# Mutating a nanobody against a poplar protein

The target, a Bet v I/major latex protein domain-containing protein from Populus: MAQIQFRTSRIATPLEHATAEQFYSVFNKPPYRIREICSQIGINIQSATEKSATIQFQTSDGAIKTVEGTVERSADDPSRTVRFLTSEANTVPDSVHELKLEVTDDSNPSAKWMVSNMHCSTPYDYLQLLVSVSKAVDNYFRQN

The starting nanobody, our first lead: EVQLVESGGGLVQAGGSLRLSCVASGITIRLRVMAWYRQPPGNERDWVATINPVWTFYADSVKGRFTVSRDNAKNTLYLQMNSLEPEDTATYYCWDHQKSIWGQGTLVTVSS

The predicted pose of the binder on its target:
């Protein structure tokens, strides 16, 4: 059996406004406000079911990237994680396999993302996407 | 230096129309994510509409009535507002996502 090697890239966004639970709930609980929040920053999320999503965003060169996949959520997950498993992982050499969110509730709460890909350099466009999304979600909870 | 300047606000009767403009300098808007927000009197800024090179996005409260567009040759963002209601009364702001820059705003008042 051939051993699959993934490159893993990590990025963390400190939470300045949202609690860990508030931030996590945007992805994990109905009405899944992540679609509305992403629309505000020009990111299109379409969901045929609660377990599927298509993400469309602008890359640094101005092109639009479309990523389809499945979302794994658990209502009882104390680790506050959500996984997006792309459907293109084995069909495009530079594709991302997984976007994984973990929201920590320690002394410095943060949104931590892990991006897994095969055969490619650092996925900067995905890291930039996830920073933008994290900041937009955090700012959604800003109070006057 | 990046600057966004809104114009086109004014007083209009309910059911009327206005077109807002946002002239950008210091950036070229063609490939950017830009948006319109509004701040009703005494309230928080609310998102109205966003444009990127391929799609437009609208808050539920304005879908079907408002249209965001841009003229790349004039480096100008537009908001066409139709079927205006008193609830649309607000100061309207242009926003650039990349720089997180706001314009000064233009006031729209919709009378009943």
């Amino acid at each position: 059996m051939a051993q699959i090697q993934f490159r893993t890239s990590r990025i963390a966004t400190p939470l300045e406004h949202a609690t860990a639970e508030q931030f996590y709930s945007v992805f994990n609980k109905p009405p899944y406000r992540i679609r509305e929040i992403c629309s505000q920053i020009g990111i299109n999320i379409q969901s045929a079911t609660e377990k599927s999503a298509t993400i469309q965003f602008q890359t640094s060169d101005g092109a639009i990237k479309t990523v389809e996949g499945t979302v794994e959520r658990s209502a009882d997950d104390p680790s506050r994680t959500v996984r997006f498993l792309t459907s293109e992982a084995n069909t495009v050499p530079d594709s991302v396999h997984e976007l994984k969110l973990e929201v920590t509730d320690d002394s410095n709460p943060s949104a931590k993302w892990m991006v897994s890909n095969m055969h490619c350099s650092t996925p900067y466009d995905y890291l930039q996407l996830l920073v933008s999304v994290s900041k937009a979600v955090d700012n959604y909870f800003r109070q006057n | 230096e990046v600057q966004l300047v809104e114009s086109g606000g004014g007083l209009v009767q309910a059911g009327g129309s206005l077109r807002l403009s946002c002239v950008a300098s210091g950036i070229t808007i063609r490939l950017r994510v830009m948006a319109w927000y509004r701040q009703p009197p005494g309230n928080e800024r609310d998102w109205v509409a966003t444009i990127n090179p391929v799609w437009t996005f609208y808050a539920d409260s304005v879908k079907g009535r408002f249209t965001v567009s841009r003229d790349n040759a004039k480096n100008t963002l537009y908001l066409q507002m139709n079927s205006l209601e008193p609830e649309d009364t607000a100061t309207y702001y242009c926003w650039d996502h990349q720089k997180s820059i706001w314009g000064q705003g233009t006031l729209v008042t919709v009378s009943s």

The site includes the target's helical Ser39, Gln40 and Ile41, loop residues Gly42 and Ile43, and strand residues Asn44, Gln58 and Ile64. The nanobody meets it largely through CDR2. Numbering is sequential along each chain, with no antibody scheme, and mutations always refer to the binder. All structures and effects here come from a structural model, so even the likely ones are unverified predictions.

## 1. L31Q/F57Y

Q: Leu31 in CDR1 grazes the target's Gln58, while Phe57 in CDR2 lies against the target's Ser39, Gly42, Ile43 and Asn44. Does L31Q/F57Y hurt predicted binding?

A: Yes, it does. The variant cannot be placed reliably, so its contacts are unknown. Both mutations add polar groups, which may shed water without finding new partners.

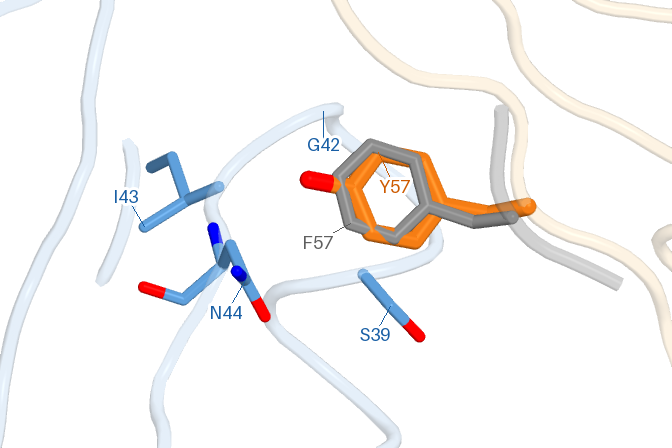
F57Y beside target Ser39, Gly42, Ile43 and Asn44, with the old side chain gray, the new one orange and the target blue. Dashes in these pictures mark polar contacts in a single prediction; the text counts only contacts that most of the models share.

## 2. N52T/F57W

Q: Asn52 in CDR2 hydrogen-bonds to the backbone of target Gly42, which Phe57 also touches. Would N52T/F57W bind better or worse than the current lead?

A: Worse, the model predicts, with no dependable arrangement. Threonine may fall short of that backbone, or tryptophan may crowd it.

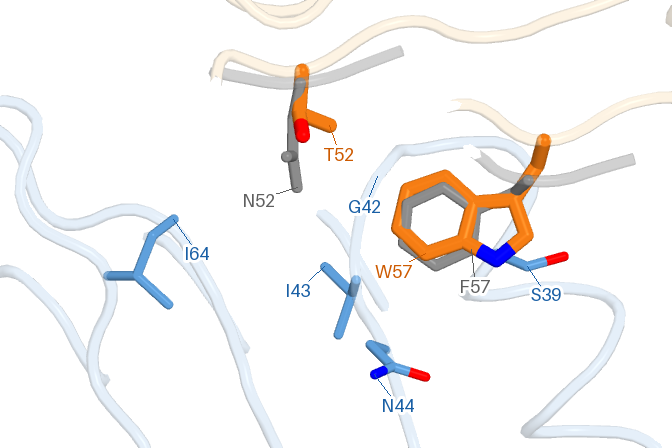
N52T/F57W with target Ser39, Gly42, Ile43, Asn44 and Ile64.

## 3. L31Y/F57A

Q: L31Y/F57A puts a ring at the light contact with target Gln58 and removes the one over target Gly42. Does that do anything to binding?

A: Yes, it is predicted to weaken it, and the docking is uncertain. Glycine leaves backbone exposed for a flat ring to cover, which alanine probably cannot do.

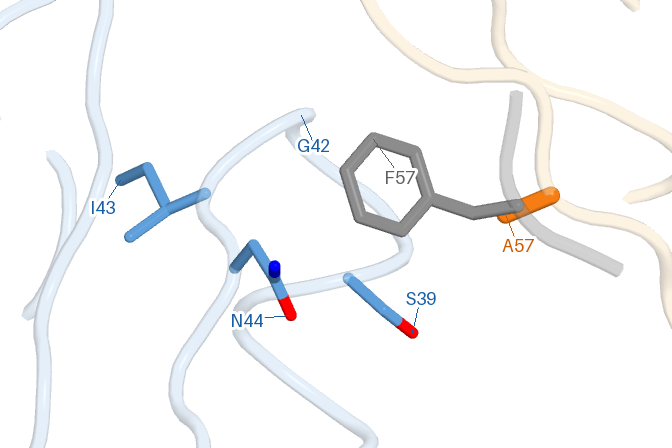
F57A with target Ser39, Gly42, Ile43 and Asn44.

## 4. W55G/F57Y

Q: Trp55 in CDR2 rests on the target's Gln56 and Ile64, near Phe57's patch. Is W55G/F57Y worth pursuing?

A: No, its computed binding is worse and its position unresolved. Glycine could loosen the loop, but Tyr57 also appeared in step 1 and may be the problem.

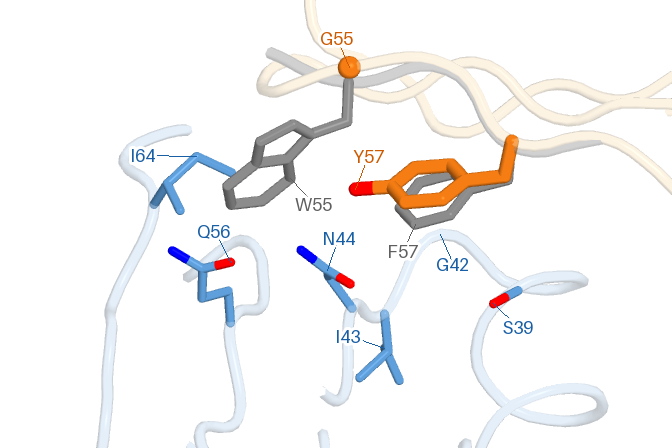
W55G/F57Y overlaid on the earlier pose, with target Ser39, Gly42, Ile43, Asn44, Gln56 and Ile64.

## 5. V33F/N52S

Q: Val33 in CDR1 makes a hydrophobic contact with target Ile41, and Asn52 bonds to the target backbone next door. Does V33F/N52S hurt binding?

A: Yes, in the prediction, and no trustworthy complex emerges. Phenylalanine may be too bulky for valine's place, or serine too short to replace asparagine's bond.

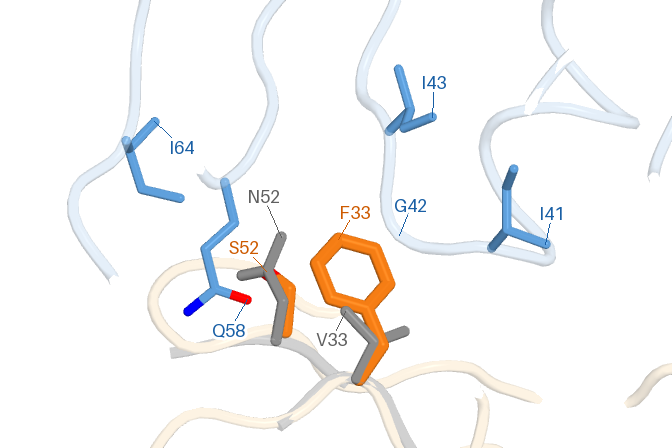
V33F/N52S overlaid on the earlier pose, with target Ile41, Gly42, Ile43, Gln58 and Ile64.

## 6. L31M/F57L

Q: L31M/F57L keeps both positions hydrophobic, one brushing target Gln58 and the other covering target Ser39 and Gly42 through Asn44. Would it bind better or worse than the current lead?

A: The model expects worse and leaves the orientation in doubt. If position 57 is responsible, greasiness alone is insufficient, since branched leucine lacks phenylalanine's flat face.

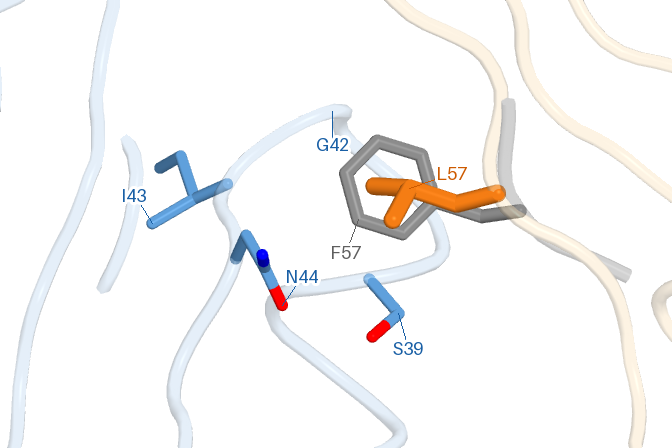
F57L with target Ser39, Gly42, Ile43 and Asn44.

## 7. T50S/F57I

Q: Thr50 in CDR2 leans on target Gln40 and hydrogen-bonds to its backbone, beside the patch under Phe57. Does T50S/F57I affect binding at all?

A: Yes, modelled binding weakens, with no clear placement. Serine keeps the hydroxyl but loses a methyl, and isoleucine gives up the ring, so either could loosen the fit.

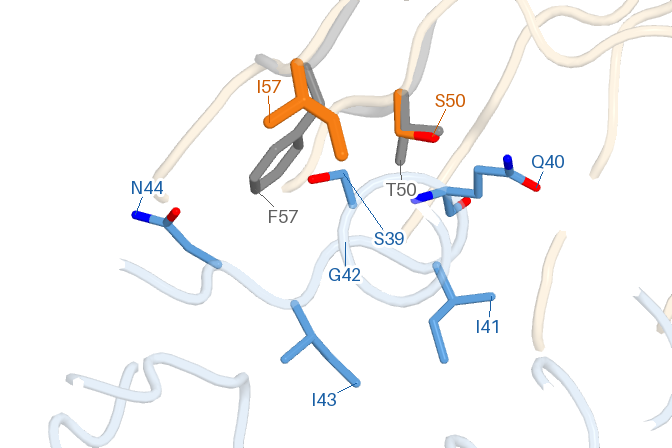
T50S/F57I overlaid on the earlier pose, with target Ser39 through Asn44.

## 8. N52Y/F57Y

Q: Asn52 and Phe57 both meet target Gly42, one by hydrogen bonding and the other by packing. Is N52Y/F57Y worth pursuing?

A: No, it is expected to bind worse, and the model cannot settle on a complex. Two tyrosines may overcrowd a spot that suits a small amide beside a plain ring.

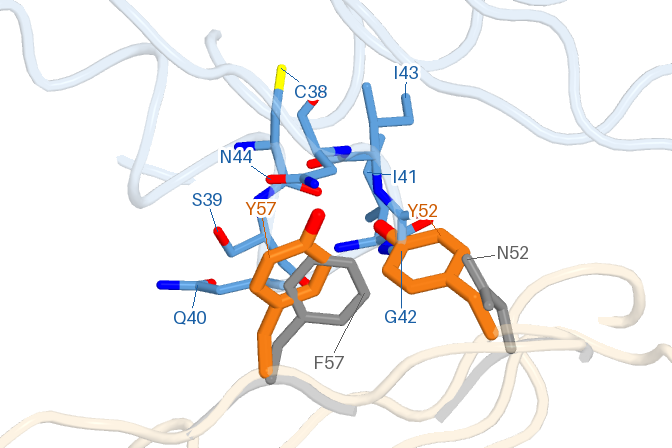
N52Y/F57Y overlaid on the earlier pose, with target Cys38 through Asn44.

## 9. L31K/P53A

Q: Leu31 only skims target Gln58, while Pro53 in CDR2 sits against it. Does L31K/P53A hurt binding?

A: No, it is predicted to help, and this variant becomes the current lead. The backbones of Lys31 and Ala53 now hydrogen-bond to target Gln58. Removing proline frees a backbone NH and may let the loops settle around the glutamine's amide, though we cannot divide the credit between the mutations.

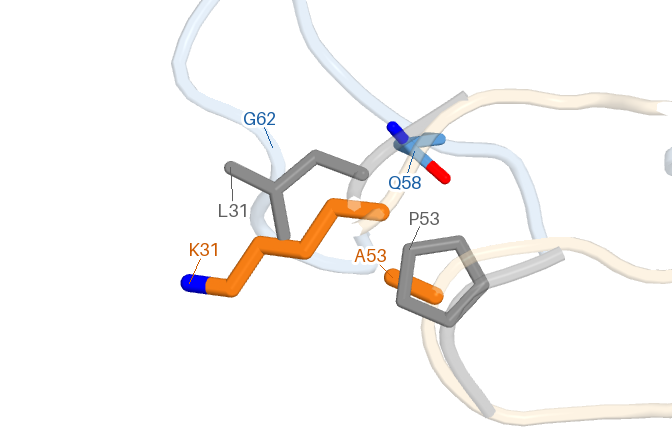
L31K/P53A with target Gln58 and Gly62.

## 10. T50F/F57G

Q: Thr50 bonds to the backbone of target Gln40, and Phe57 covers the stretch around target Gly42. Would T50F/F57G bind better or worse than the current lead?

A: Far worse, by prediction, and without a credible docking. Position 50 trades its hydroxyl for bulk while position 57 loses its side chain, plausibly disrupting neighboring contacts together.

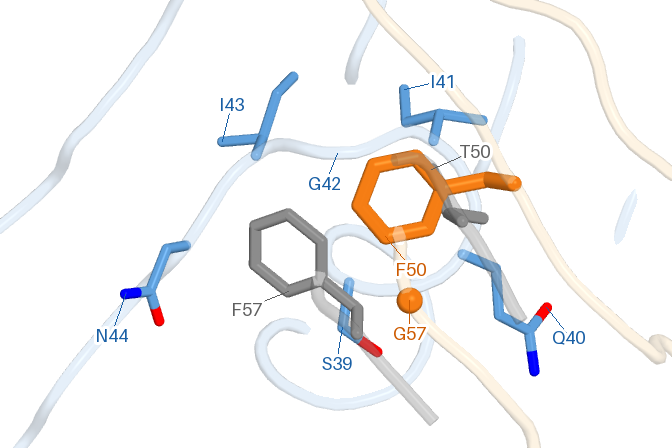
T50F/F57G with target Ser39 through Asn44.

## 11. V33L/A53S

Q: Val33 touches target Ile41, and Ala53's backbone bonds to target Gln58. Does V33L/A53S do anything to binding?

A: Yes, predicted binding falls sharply and the pose becomes uncertain. Serine could in principle keep a backbone bond, so suspicion falls on leucine. As in step 5, there may be little room beyond valine, although neither step isolates that position.

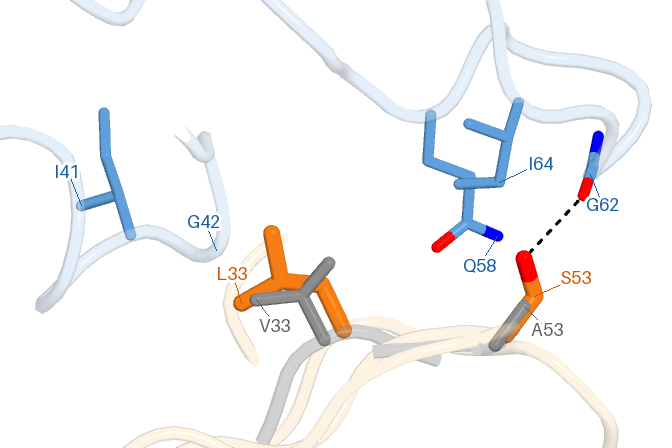
V33L/A53S with target Ile41, Gly42, Gln58, Gly62 and Ile64.

## 12. W55N/F57S

Q: W55N/F57S replaces the rings lying on target Gln56 and Ile64 and around target Gly42 with small polar groups. Is it worth pursuing?

A: No, computed binding is far worse, with no reliable fit. Much nonpolar surface disappears at once, and the ring at 57 may be the costlier loss, given the other variants lacking it.

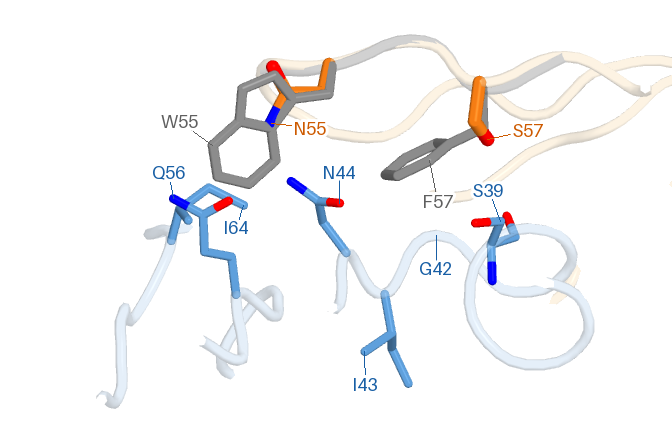
W55N/F57S overlaid on the earlier pose, with target Ser39, Gly42, Ile43, Asn44, Gln56 and Ile64.

## 13. K31L/M34I

Q: Lys31 bonds through its backbone to target Gln58, while Met34 in CDR1 has no persistent target contact. Does K31L/M34I hurt binding?

A: Yes, the model says it does. Yet Leu31 keeps the backbone bond and also touches target Gly62, while Ile34 stays out of contact. The bond therefore does not require lysine, and the contacts do not explain the decline.

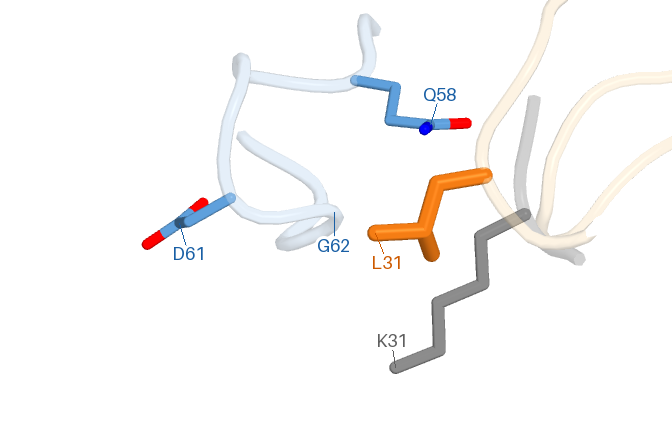
K31L with target Gln58, Asp61 and Gly62.

## 14. Q98Y/S100D

Q: Gln98 and Ser100 sit in CDR3, and neither touches the target consistently. Would Q98Y/S100D bind better or worse than the current lead?

A: Better, according to the model, so both mutations join Lys31 and Ala53 in the current lead. Neither new residue makes a lasting target contact. An effect on loop shape or charge is conceivable, but the contacts offer no explanation.

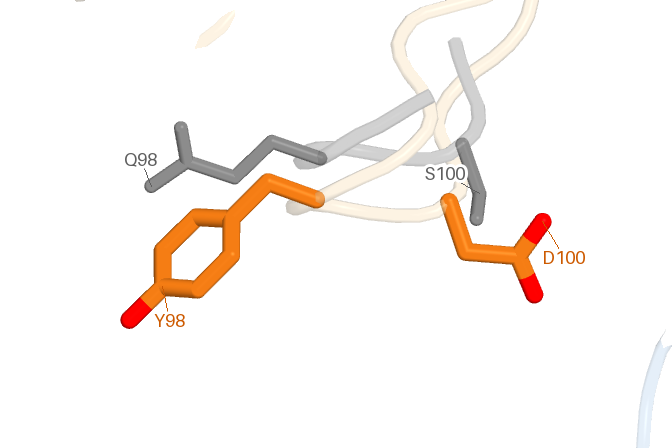
Q98Y/S100D, with no target residue close enough to draw.

## 15. A53L/F57W

Q: Ala53's backbone bonds to target Gln58, and Phe57 still lies over target Gly42 and its neighbors. Does enlarging both, with A53L/F57W, change binding at all?

A: Yes, it greatly weakens predicted binding and leaves the placement doubtful. Tryptophan also featured in step 2, which suggests that a larger ring fits poorly, though leucine may contribute.

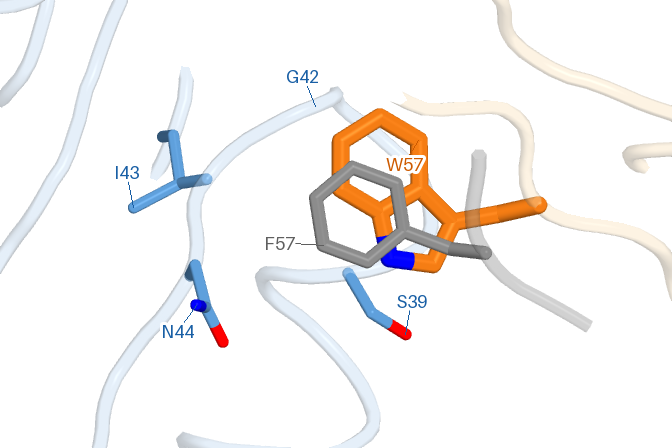
F57W with target Ser39, Gly42, Ile43 and Asn44.

## 16. A53N/W55T

Q: In the current lead, Ala53 bonds to target Gln58, and Trp55 contacts target Asn44, Gln56 and Ile64. Is A53N/W55T worth pursuing?

A: Yes, it is predicted to bind better and becomes the current lead. Asn53 keeps the backbone bond to target Gln58 and adds a side-chain hydrogen bond to the backbone of target Gly62. Thr55 makes no steady contact, while Thr50 gains one with target Ile41.

The amide may supply the gain, or the smaller residue at 55 may let the loop reseat. Either way, Trp55 is dispensable here, which points toward position 57 in steps 4 and 12.

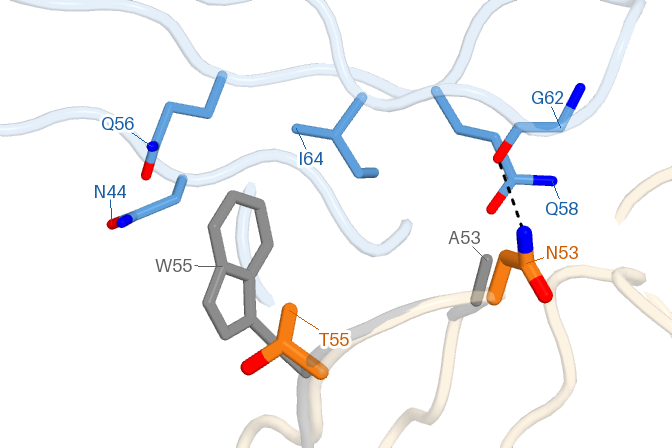
A53N/W55T with target Asn44, Gln56, Gln58, Gly62 and Ile64.

## 17. K31E/T50V

Q: Lys31's backbone bonds to target Gln58, while Thr50 touches target Gln40 and Ile41 and bonds to the Gln40 backbone. Does K31E/T50V hurt binding?

A: Yes, severely in the prediction, and no convincing complex forms. Valine mimics threonine's shape but lacks its hydrogen-bonding hydroxyl. Glutamate also reverses a charge near target Asp61, so repulsion is another possibility.

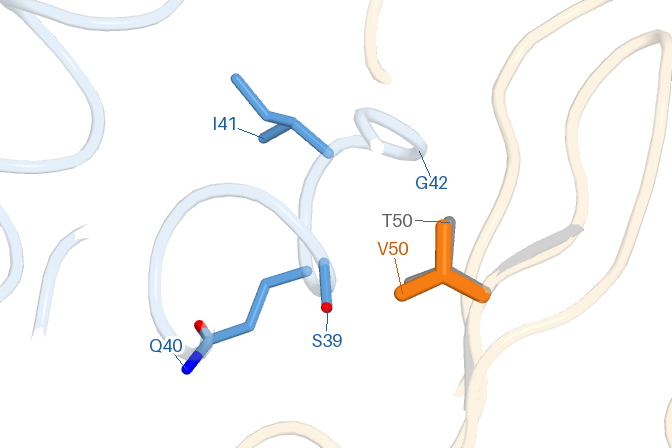
T50V overlaid on the earlier pose, with target Ser39, Gln40, Ile41 and Gly42.

## What the target wants

The best design comes from step 16 and carries L31K/P53N/W55T/Q98Y/S100D: EVQLVESGGGLVQAGGSLRLSCVASGITIRKRVMAWYRQPPGNERDWVATINNVTTFYADSVKGRFTVSRDNAKNTLYLQMNSLEPEDTATYYCWDHYKDIWGQGTLVTVSS

It is predicted to bind far better than the starting nanobody, with a confidently modelled interface.

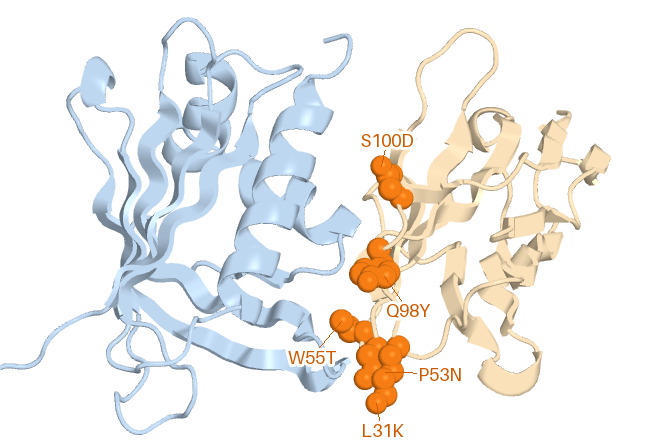
The final complex, with the target pale blue, the binder pale orange and side chains differing from the start as orange spheres.

The predictions favor a close fit along the target's Ser39 to Asn44 stretch. On the binder, that means a flat ring at Phe57, a hydroxyl and methyl at Thr50, an amide at Asn52 and a compact hydrophobe at Val33. Every variant altering one of these fares worse, though always with a second mutation present.

Around them, binder Trp95 and His97 join Val33 on target Ile41, and His97 hydrogen-bonds to target Ser132. Framework Trp47 covers target Ser39 and Gln40, framework Glu44 meets target Gln143, and Val54 touches target Ile64. These supporting positions remain untested.

At target Gln58, the predictions favor backbone hydrogen bonds from binder Lys31 and Asn53, with the asparagine's amide reaching target Gly62. Threonine suffices at binder position 55, and Tyr98 with Asp100 is favored for reasons the contacts leave open. The changes to avoid, on this evidence, are replacing Phe57 or Asn52, enlarging Val33, removing Thr50's hydroxyl and, more tentatively, placing proline at 53 or an acid at 31.